The starting design was an antibody Fv modelled against dihydrofolate reductase from Dismasvirus. All structures and mutational effects described here came from calculation, with no experiments behind them.

Target: MTTDAIAVWAEALEPGGTSSVMGADTPSGLPWPDQPKDMQHFRRLTAGRTLVMGRKTFDMLPMSMKTREHLRERPMIVLTRDTSRLHAVTAGLLIQGIGWVEDERTAGSLLRELAKPSTIWDHYAERPVAVIGGKGVIELFAPHLDRLEVTRVHGRYVGDVAAPSDSVFDCFTPAGSVQTDGLTFHTYHRRNRA

Starting design: VH: QVQLQQSGAELMKPGASVKISCKATGYNFLNYTIAWVKQRPGHGLEWIGEIHPDTGITNYNEKFKGKATFTADTSSNTAYMQLSSLTSEDSAVYYCARAFWRRRVFDYWGQGTTLTVSS VL: DIQMTQTTSSLSASLGDRVTISCRASQDISNKLNWYQQKPDGTVKLLIYYANKLQSGVPSRFSGSGSGTDYSLTISNLEQEDIATYFCQQDKGLPLTFGGGTKLEIK

Here is the predicted structure of the unmutated complex.
């Protein structure tokens, strides 16, 4: 059985209209105000998945996502060079720091290891994966993903974290879009090899 | 198959307004911008601006602010450009073209709509 | 605004020739350059994107090259259906801008 691996993120155009941002130096880490429908969409997409992310993305997640109950449904792997510092503040939680995923090859290796039964990966293995950010981590995993779930937040916002490079879409085709008040949810599927 | 079908030729008097349509078929309308391009003999191709149907965001070339107004109807997959206060300088062929919203590479174009403004 | 210049406005060549059309940007556009063909009937098609990537369905006798500010479209083994006007366009920044076009005629 093939494990479904996805990326999930939200972005908005900057003022001037040529590029998009996905993050900012704000308490929430986001350039835009609260978007409850995007949070609901995110929770639906990530339920039962192992979440893979960078350290900055992890730090900006709301505390409600870091409870024992939520982590049971969404165990987290955090890509960081400083695993000991992460583990000092997350001891006893389903949050695992790793420092060996550095390029496309090692990103693929992680996904293959998580697809198998494993005593090492235990609660993180045999779950579908969601890569949730930031920009560099999404770009790192994109060649190995089956699906992209991209929210476009309506309006223009100033941010300091650029959205993933447009090359992330090179192996994907549009599969559907849902427009709602203030948001549009886009789905992209990996292009068939045949 | 991807197709952009534009409305027909228009003959207008100075001072009037006109609305040109661009109906999209064969693809997901929300994933692509619709751009509008003006072509007059001797002036080449000019980008008027674009609309993002998924968000409603518009970007206008400064030269055309106040002249052109873009809308999109996502229920009919149709983009519109309205040109106001027509003058002879507005006589041209107008194209719509699509681009994936991340990049402005125009991979499909409409057939063009000829507008003639004469006294 | 980024200005796009095609210094040759028209060009005559014979069937079978190799033709090169130049396009220059007023600043570095980082290969964000596209080439279009406009047939005499007004039909416009994308030929090349990202400076050198061939659009699906376009004959392999078309190719693109260049970097920075200087770009070229090459047509090898010129054919009758290649009678058209060729435009470059940058997508580095807004407003999007086109070169003035190069009209290609067969002798």
């Amino acid at each position: 059985m093939t494990t479904d691996a996805i990326a999930v993120w939200a972005e908005a155009l900057e003022p001037g209209g040529t590029s998009s941002v996905m993050g900012a130096d704000t308490p929430s880490g986001l350039p835009w105000p609260d978007q409850p429908k995007d949070m609901q969409h995110f929770r639906r997409l990530t339920a039962g998945r192992t979440l893979v992310m960078g350290r900055k993305t992890f730090d900006m997640l709301p505390m409600s996502m870091k409870t024992r109950e939520h982590l049971r449904e969404r165990p987290m792997i955090v890509l960081t060079r400083d695993t000991s510092r992460l583990h000092a503040v997350t001891a006893g939680l389903l949050i695992q720091g790793i420092g060996w995923v550095e390029d496309e090859r090692t990103a693929g290796s992680l996904l293959r290891e998580l697809a198998k039964p494993s005593t090492i990966w235990d609660h993180y293995a045999e779950r579908p994966v969601a890569v949730i950010g930031g920009k560099g981590v999404i770009e790192l995993f994109a060649p190995h993903l089956d699906r992209l779930e991209v929210t476009r937040v309506h309006g223009r916002y100033v941010g300091d974290v650029a959205a993933p490079s447009d090359s992330v879409f090179d192996c994907f085709t549009p599969a559907g879009s849902v427009q709602t008040d203030g948001l549009t949810f886009h789905t992209y599927h990996r292009r068939n090899r045949a | 198959q991807v197709q952009l079908q534009q409305s027909g030729a228009e003959l207008m008097k100075p001072g009037a307004s006109v609305k040109i349509s661009c109906k999209a078929t064969g693809y997901n309308f929300l994933n692509y911008t619709i751009a509008w391009v003006k072509q007059r003999p001797g002036h080449g191709l000019e980008w008027i601006g674009e609309i993002h149907p998924d968000t409603g965001i518009t970007n206008y070339n400064e030269k055309f602010k106040g002249k052109a107004t873009f809308t999109a109807d996502t229920s009919s997959n149709t983009a519109y450009m309205q040109l106001s206060s027509l003058t002879s300088e507005d006589s041209a062929v107008y194209y719509c073209a699509r681009a994936f919203w991340r990049r402005r590479v125009f991979d499909y174009w409409g057939q063009g709509t000829t507008l003639t403004v004469s006294s | 605004d980024i200005q796009m210049t095609q210094t040759t406005s028209s060009l005559s060549a014979s069937l079978g020739d190799r033709v090169t059309i130049s396009c220059r940007a007023s600043q570095d556009i980082s290969n964000k350059l596209n080439w279009y063909q406009q047939k005499p009937d007004g039909t416009v098609k994308l030929l090349i994107y990202y400076a050198n990537k061939l659009q699906s369905g376009v004959p392999s006798r078309f190719s693109g090259s260049g970097s920075g500010t200087d770009y070229s479209l090459t047509i090898s083994n010129l054919e009758q259906e290649d009678i058209a006007t060729y435009f470059c366009q940058q997508d580095k920044g807004l407003p999007l801008t086109f070169g003035g076009g190069t009209k290609l005629e067969i002798k």

Numbering runs sequentially along each chain. Binder residues are marked VH or VL, and unmarked residues belong to the target.

CDR-H1 lay across the target strands bearing P174, S177 and Y188. CDR-H2 ran along R152 to R156, with VH D54 forming a salt bridge to R152. CDR-H3 reached the acidic E11 and D166, while VL L94 in CDR-L3 rested on the loop at G17 and T18.

The first mutant combined VH N31→Y, T55→S, F100→Y and R103→T. VH N31 had hydrogen-bonded to S177, H186 and Y188, and VH T55 had touched R152 and H154. VH F100 had leaned on F169 and Y188, and VH R103 had paired with D166. Predicted affinity fell sharply, and the start remained the working design. No reliable binding mode emerged, so the cause could not be traced.

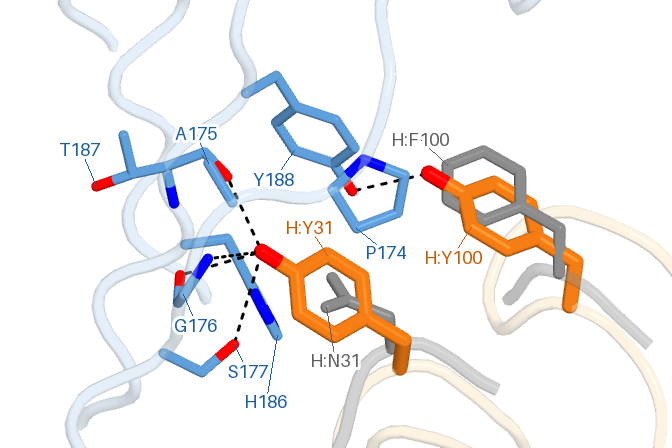
VH N31→Y and F100→Y near P174, S177, H186 and Y188, with old side chains gray, new ones orange and target residues blue. Only one of the repeated predictions is pictured each time, with dashes for its possible hydrogen bonds; the discussion ignores those that don't recur across predictions.

Next came VH W101→R with VL K32→Y and G93→S. The CDR-H3 tryptophan had lain against E11 and R152 and hydrogen-bonded to Y188, whereas VL G93 only grazed T18 and VL K32 had no lasting contact. Predicted binding was stronger, and this became the working design. VH R101 formed salt bridges with E11 and D166 and lay against F169, while the VL changes added no contacts. Pairing with those acids plausibly outweighed repulsion from nearby R152, though the arginine was not tested alone.

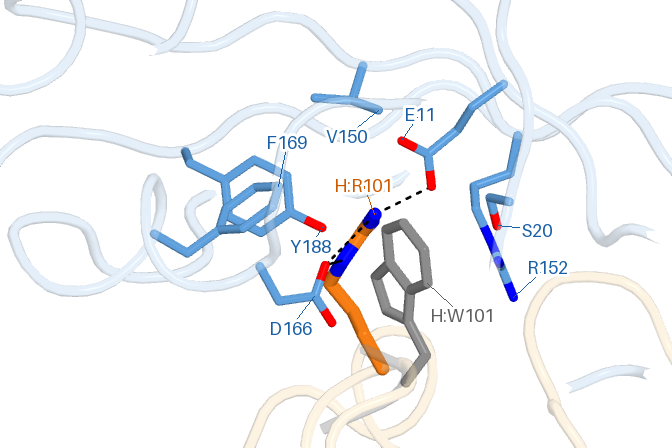
VH W101→R among E11, R152, D166, F169 and Y188.

VH N31→D, T55→I and A99→G followed. The asparagine had been touching P174 and Y188, the threonine R152 and H154, and the alanine nothing consistently. The calculation strongly disfavored this set, which was dropped. Without a dependable model of the complex, the three effects could not be separated.

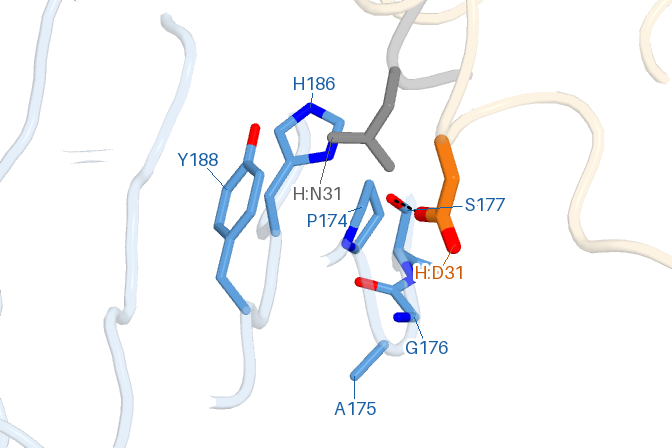
VH N31→D beside P174, S177, H186 and Y188.

VH R102→L replaced a busy CDR-H3 residue, which had salt-bridged to E11 and D166, touched L13, S19 and S20, and sat close to R152. Predicted affinity rose, and the leucine was carried forward. It nestled against L13 and S19 and kept a backbone hydrogen bond to D166, while VH R104 and VL L94 gained contact with T18. With VH R101 already serving both acids, a second positive charge near R152 was probably worth less than a well-fitting hydrophobic group.

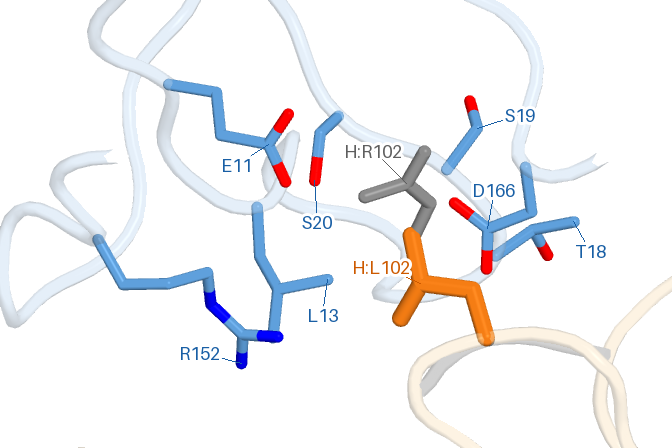
VH R102→L with E11, L13, S19, S20, R152 and D166.

Another mutant carried VH F29→I, L30→I, I34→L and T55→I. Of these, VH L30 had rested on S177 and Q179 and VH T55 on R152 and H154, while the other two had no regular target partner. The combination was predicted to be beneficial and became the working design. VH I30 kept the same neighbors, VH I55 additionally reached L13, and VH N31 lost hold of Y188. Better coverage of hydrophobic L13 may have helped, but no mutation was isolated, and VH T55→I had also appeared in a strongly disfavored set.

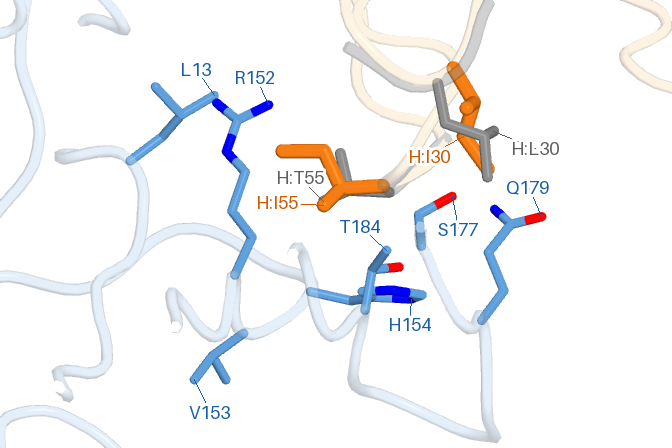
VH T55→I and L30→I with L13, R152, H154, S177 and Q179.

VH N31→Y was then combined with VH L102→V and R104→P. The asparagine had touched P174, the leucine L13, S19 and S20, and VH R104 had hydrogen-bonded to the backbone of G17 and T18. Predicted binding was much weaker, so none was kept. The tyrosine found new contacts, including H186 and Y188, but the binder moved and CDR-H2 lost hydrogen bonds to R152 and R156. Proline also could not replace the arginine's hydrogen bonds. Local gains apparently failed to offset these wider losses.

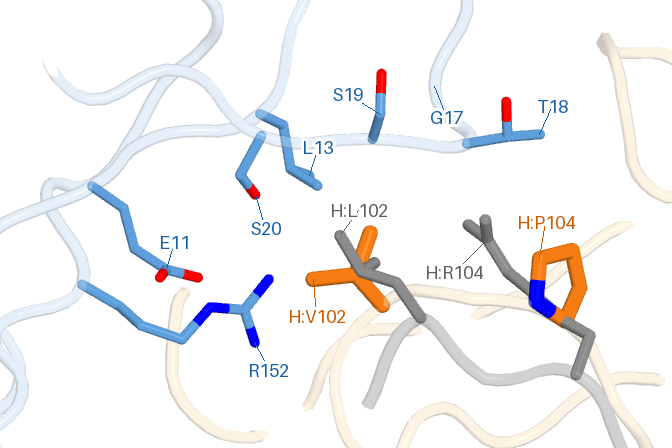
VH L102→V and R104→P near L13, G17, T18, S19 and S20.

In CDR-L3, VL K92→R exchanged a lysine that only brushed T18. The mutation was predicted to be neutral and was not adopted. Arginine stayed just as peripheral, which probably explains the lack of effect.

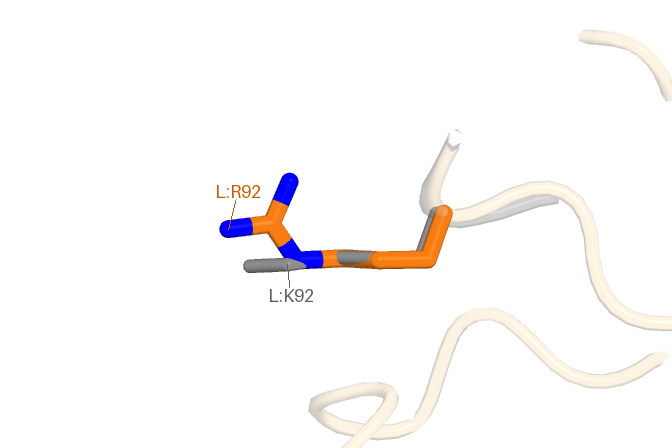
VL K92→R, with no target residue close enough to draw.

VH I30→P, D54→G, R101→Y and L102→A were tried together. VH I30 had contacted S177 and Q179, and VH D54 had bonded to R152, Q179, T184 and H186. VH R101 had paired with E11 and D166, and VH L102 had covered L13. Predicted affinity decreased steeply, leaving the working design unchanged. The binder had no convincing placement, perhaps because both charged anchors were removed along with hydrophobic bulk.

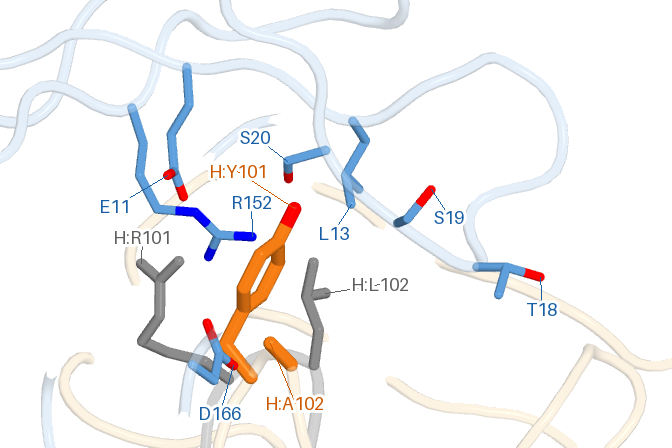
VH R101→Y and L102→A, laid onto the working design's pose near E11, L13, R152 and D166.

VL L94→D put a charge where leucine had lain against G17 and T18 and made a backbone hydrogen bond to T18. This was predicted to be deleterious, and the leucine stayed. Aspartate hardly reached the loop, and although VH R103 and VH R104 gained hydrogen bonds, VH L102 lost S19 and S20. A short, charged side chain seemed a poor cover for this uncharged surface.

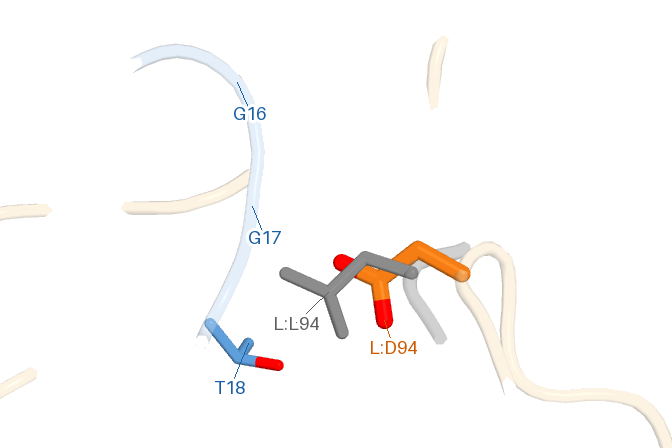
VL L94→D beside G16, G17 and T18.

VH D54→T altered the CDR-H2 residue that salt-bridged to R152, hydrogen-bonded to H186 and made backbone hydrogen bonds involving Q179 and T184. Predicted affinity fell drastically, and the mutant was set aside. This single change left no trustworthy bound arrangement. Like the earlier glycine, threonine lacks a carboxylate, suggesting that the charge pair and its surrounding hydrogen bonds held the binder in place.

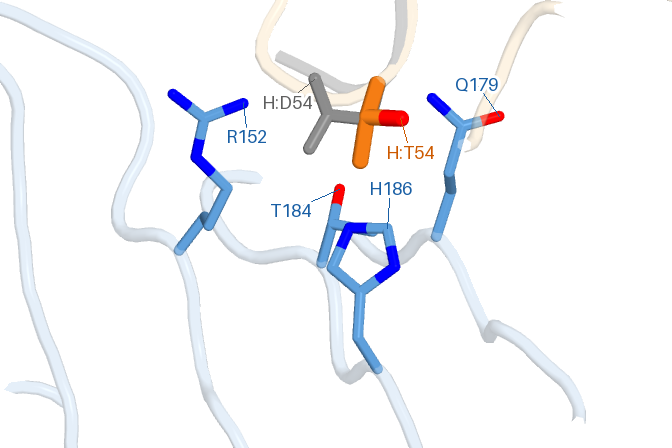
VH D54→T, laid onto the working design's pose among R152, Q179, T184 and H186.

VL K92→G removed the side chain from the position skimming T18. Predicted binding was essentially unchanged, and lysine was retained. Glycine made similarly faint contact. Together with the arginine result, this suggested that the side chain contributed little.

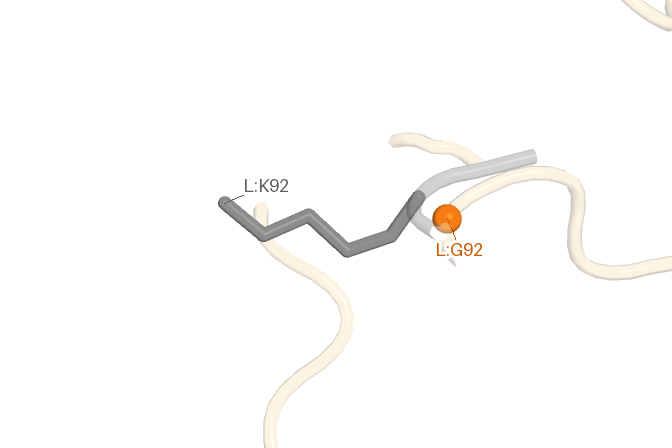
VL K92→G, with no target residue within drawing range.

The next mutant joined VH Y32→R, T58→D and L102→T. The tyrosine had grazed P174, VH T58 had made a backbone hydrogen bond with R156, and the leucine had sat against L13, S19 and S20. All three were discarded after a large decrease in predicted affinity. None of the new residues held a consistent contact, and VH F100 came away from F169 and Y188. The disruption was too broad to assign to one mutation.

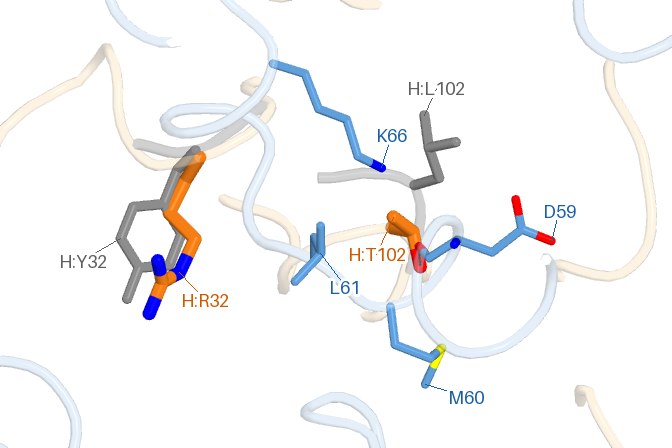
VH L102→T and Y32→R, with the old binder laid onto the new pose and D59, M60, L61 and K66 drawn.

VH I30→V shortened the CDR-H1 side chain resting on S177 and Q179. The calculation showed no real preference, so isoleucine remained. Valine made only light contact with those residues and H186, implying that close packing here mattered little.

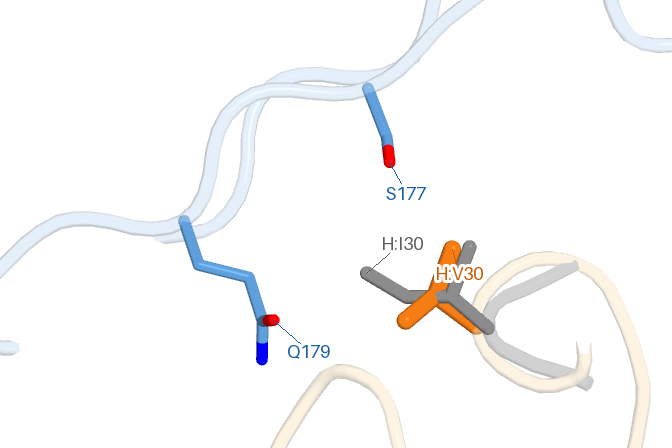
VH I30→V next to S177 and Q179.

VH L102→P changed the residue that contacted L13, S19 and S20 and hydrogen-bonded to D166 through its backbone. Predicted binding was far weaker, and the leucine was kept. Proline touched only D166, and neighboring VH R101 lost its salt bridge to that acid. With a short ring and no backbone NH, proline probably both uncovered the L13 patch and distorted the loop.

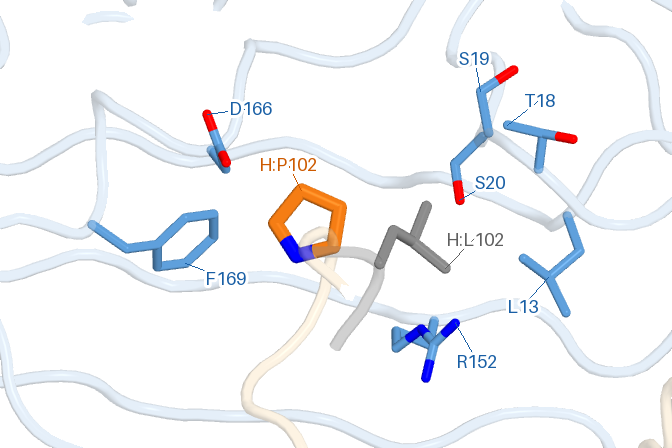
VH L102→P with L13, S19, S20, D166 and F169.

VH I30→Q, I55→E and L102→F replaced aliphatic residues that had met S177 and Q179, R152 and H154, and S19 and S20, respectively. The latter two had also shared L13. The set was heavily disfavored by the calculation and was not kept. No credible complex formed in the model, so a charge beside L13 and an oversized ring at VH 102 remained only possible explanations.

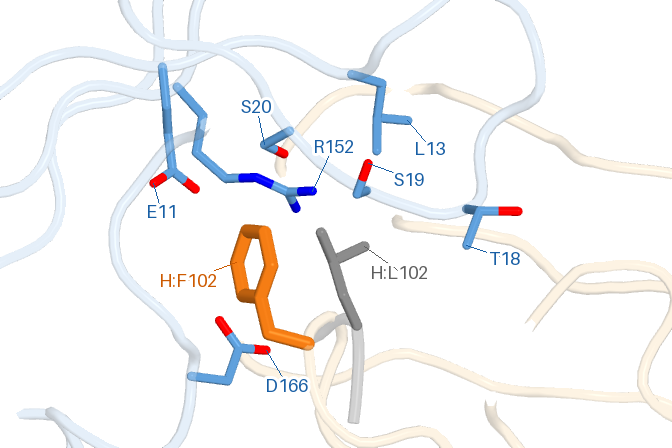
VH L102→F, laid onto the working design's pose near L13, S19, S20 and R152.

The best design overall carried VH F29→I, L30→I, I34→L, T55→I, W101→R and R102→L, plus VL K32→Y and G93→S. Its interface was modelled with confidence, and its predicted binding was far stronger than that of the start.

Final design: VH: QVQLQQSGAELMKPGASVKISCKATGYNIINYTLAWVKQRPGHGLEWIGEIHPDIGITNYNEKFKGKATFTADTSSNTAYMQLSSLTSEDSAVYYCARAFRLRRVFDYWGQGTTLTVSS VL: DIQMTQTTSSLSASLGDRVTISCRASQDISNYLNWYQQKPDGTVKLLIYYANKLQSGVPSRFSGSGSGTDYSLTISNLEQEDIATYFCQQDKSLPLTFGGGTKLEIK

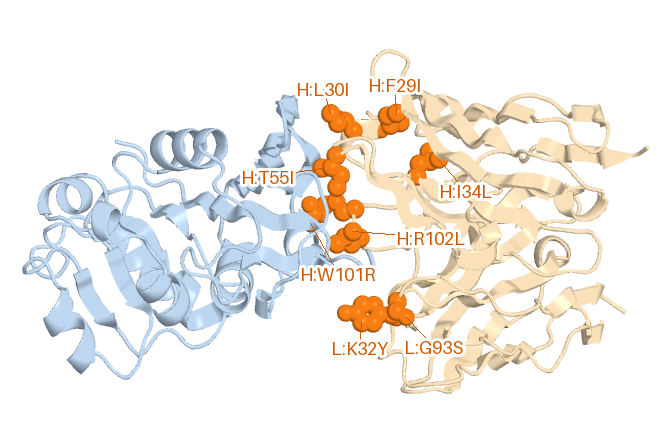
The final complex, with the target pale blue, the binder pale orange and side chains that differ from the start as orange spheres.

Against this target, the predictions favored matched charges beside aliphatic packing. Single mutations gave the clearest support for aspartate at VH 54, facing R152 and H186, leucine at VH 102, covering L13 and S19, and leucine at VL 94, against G17 and T18. Arginine at VH 101, bridging E11 and D166, and isoleucine at VH 55, reaching L13, belonged to favored combinations. The modelled interface also used VH F100 against F169 and Y188, VH R103 at D166 and D170, and VH R104 along the G17 loop, though none was tested alone.

VL 92 was tolerant, and VH 30 accepted valine in place of isoleucine. The predictions argued against losing the VH 54 carboxylate, placing arginine or proline at VH 102, or putting an acid at VL 94. Every other replacement for VH L102, and both replacements for VH N31, appeared only in disfavored combinations, which made those changes suspect without showing that each was harmful on its own.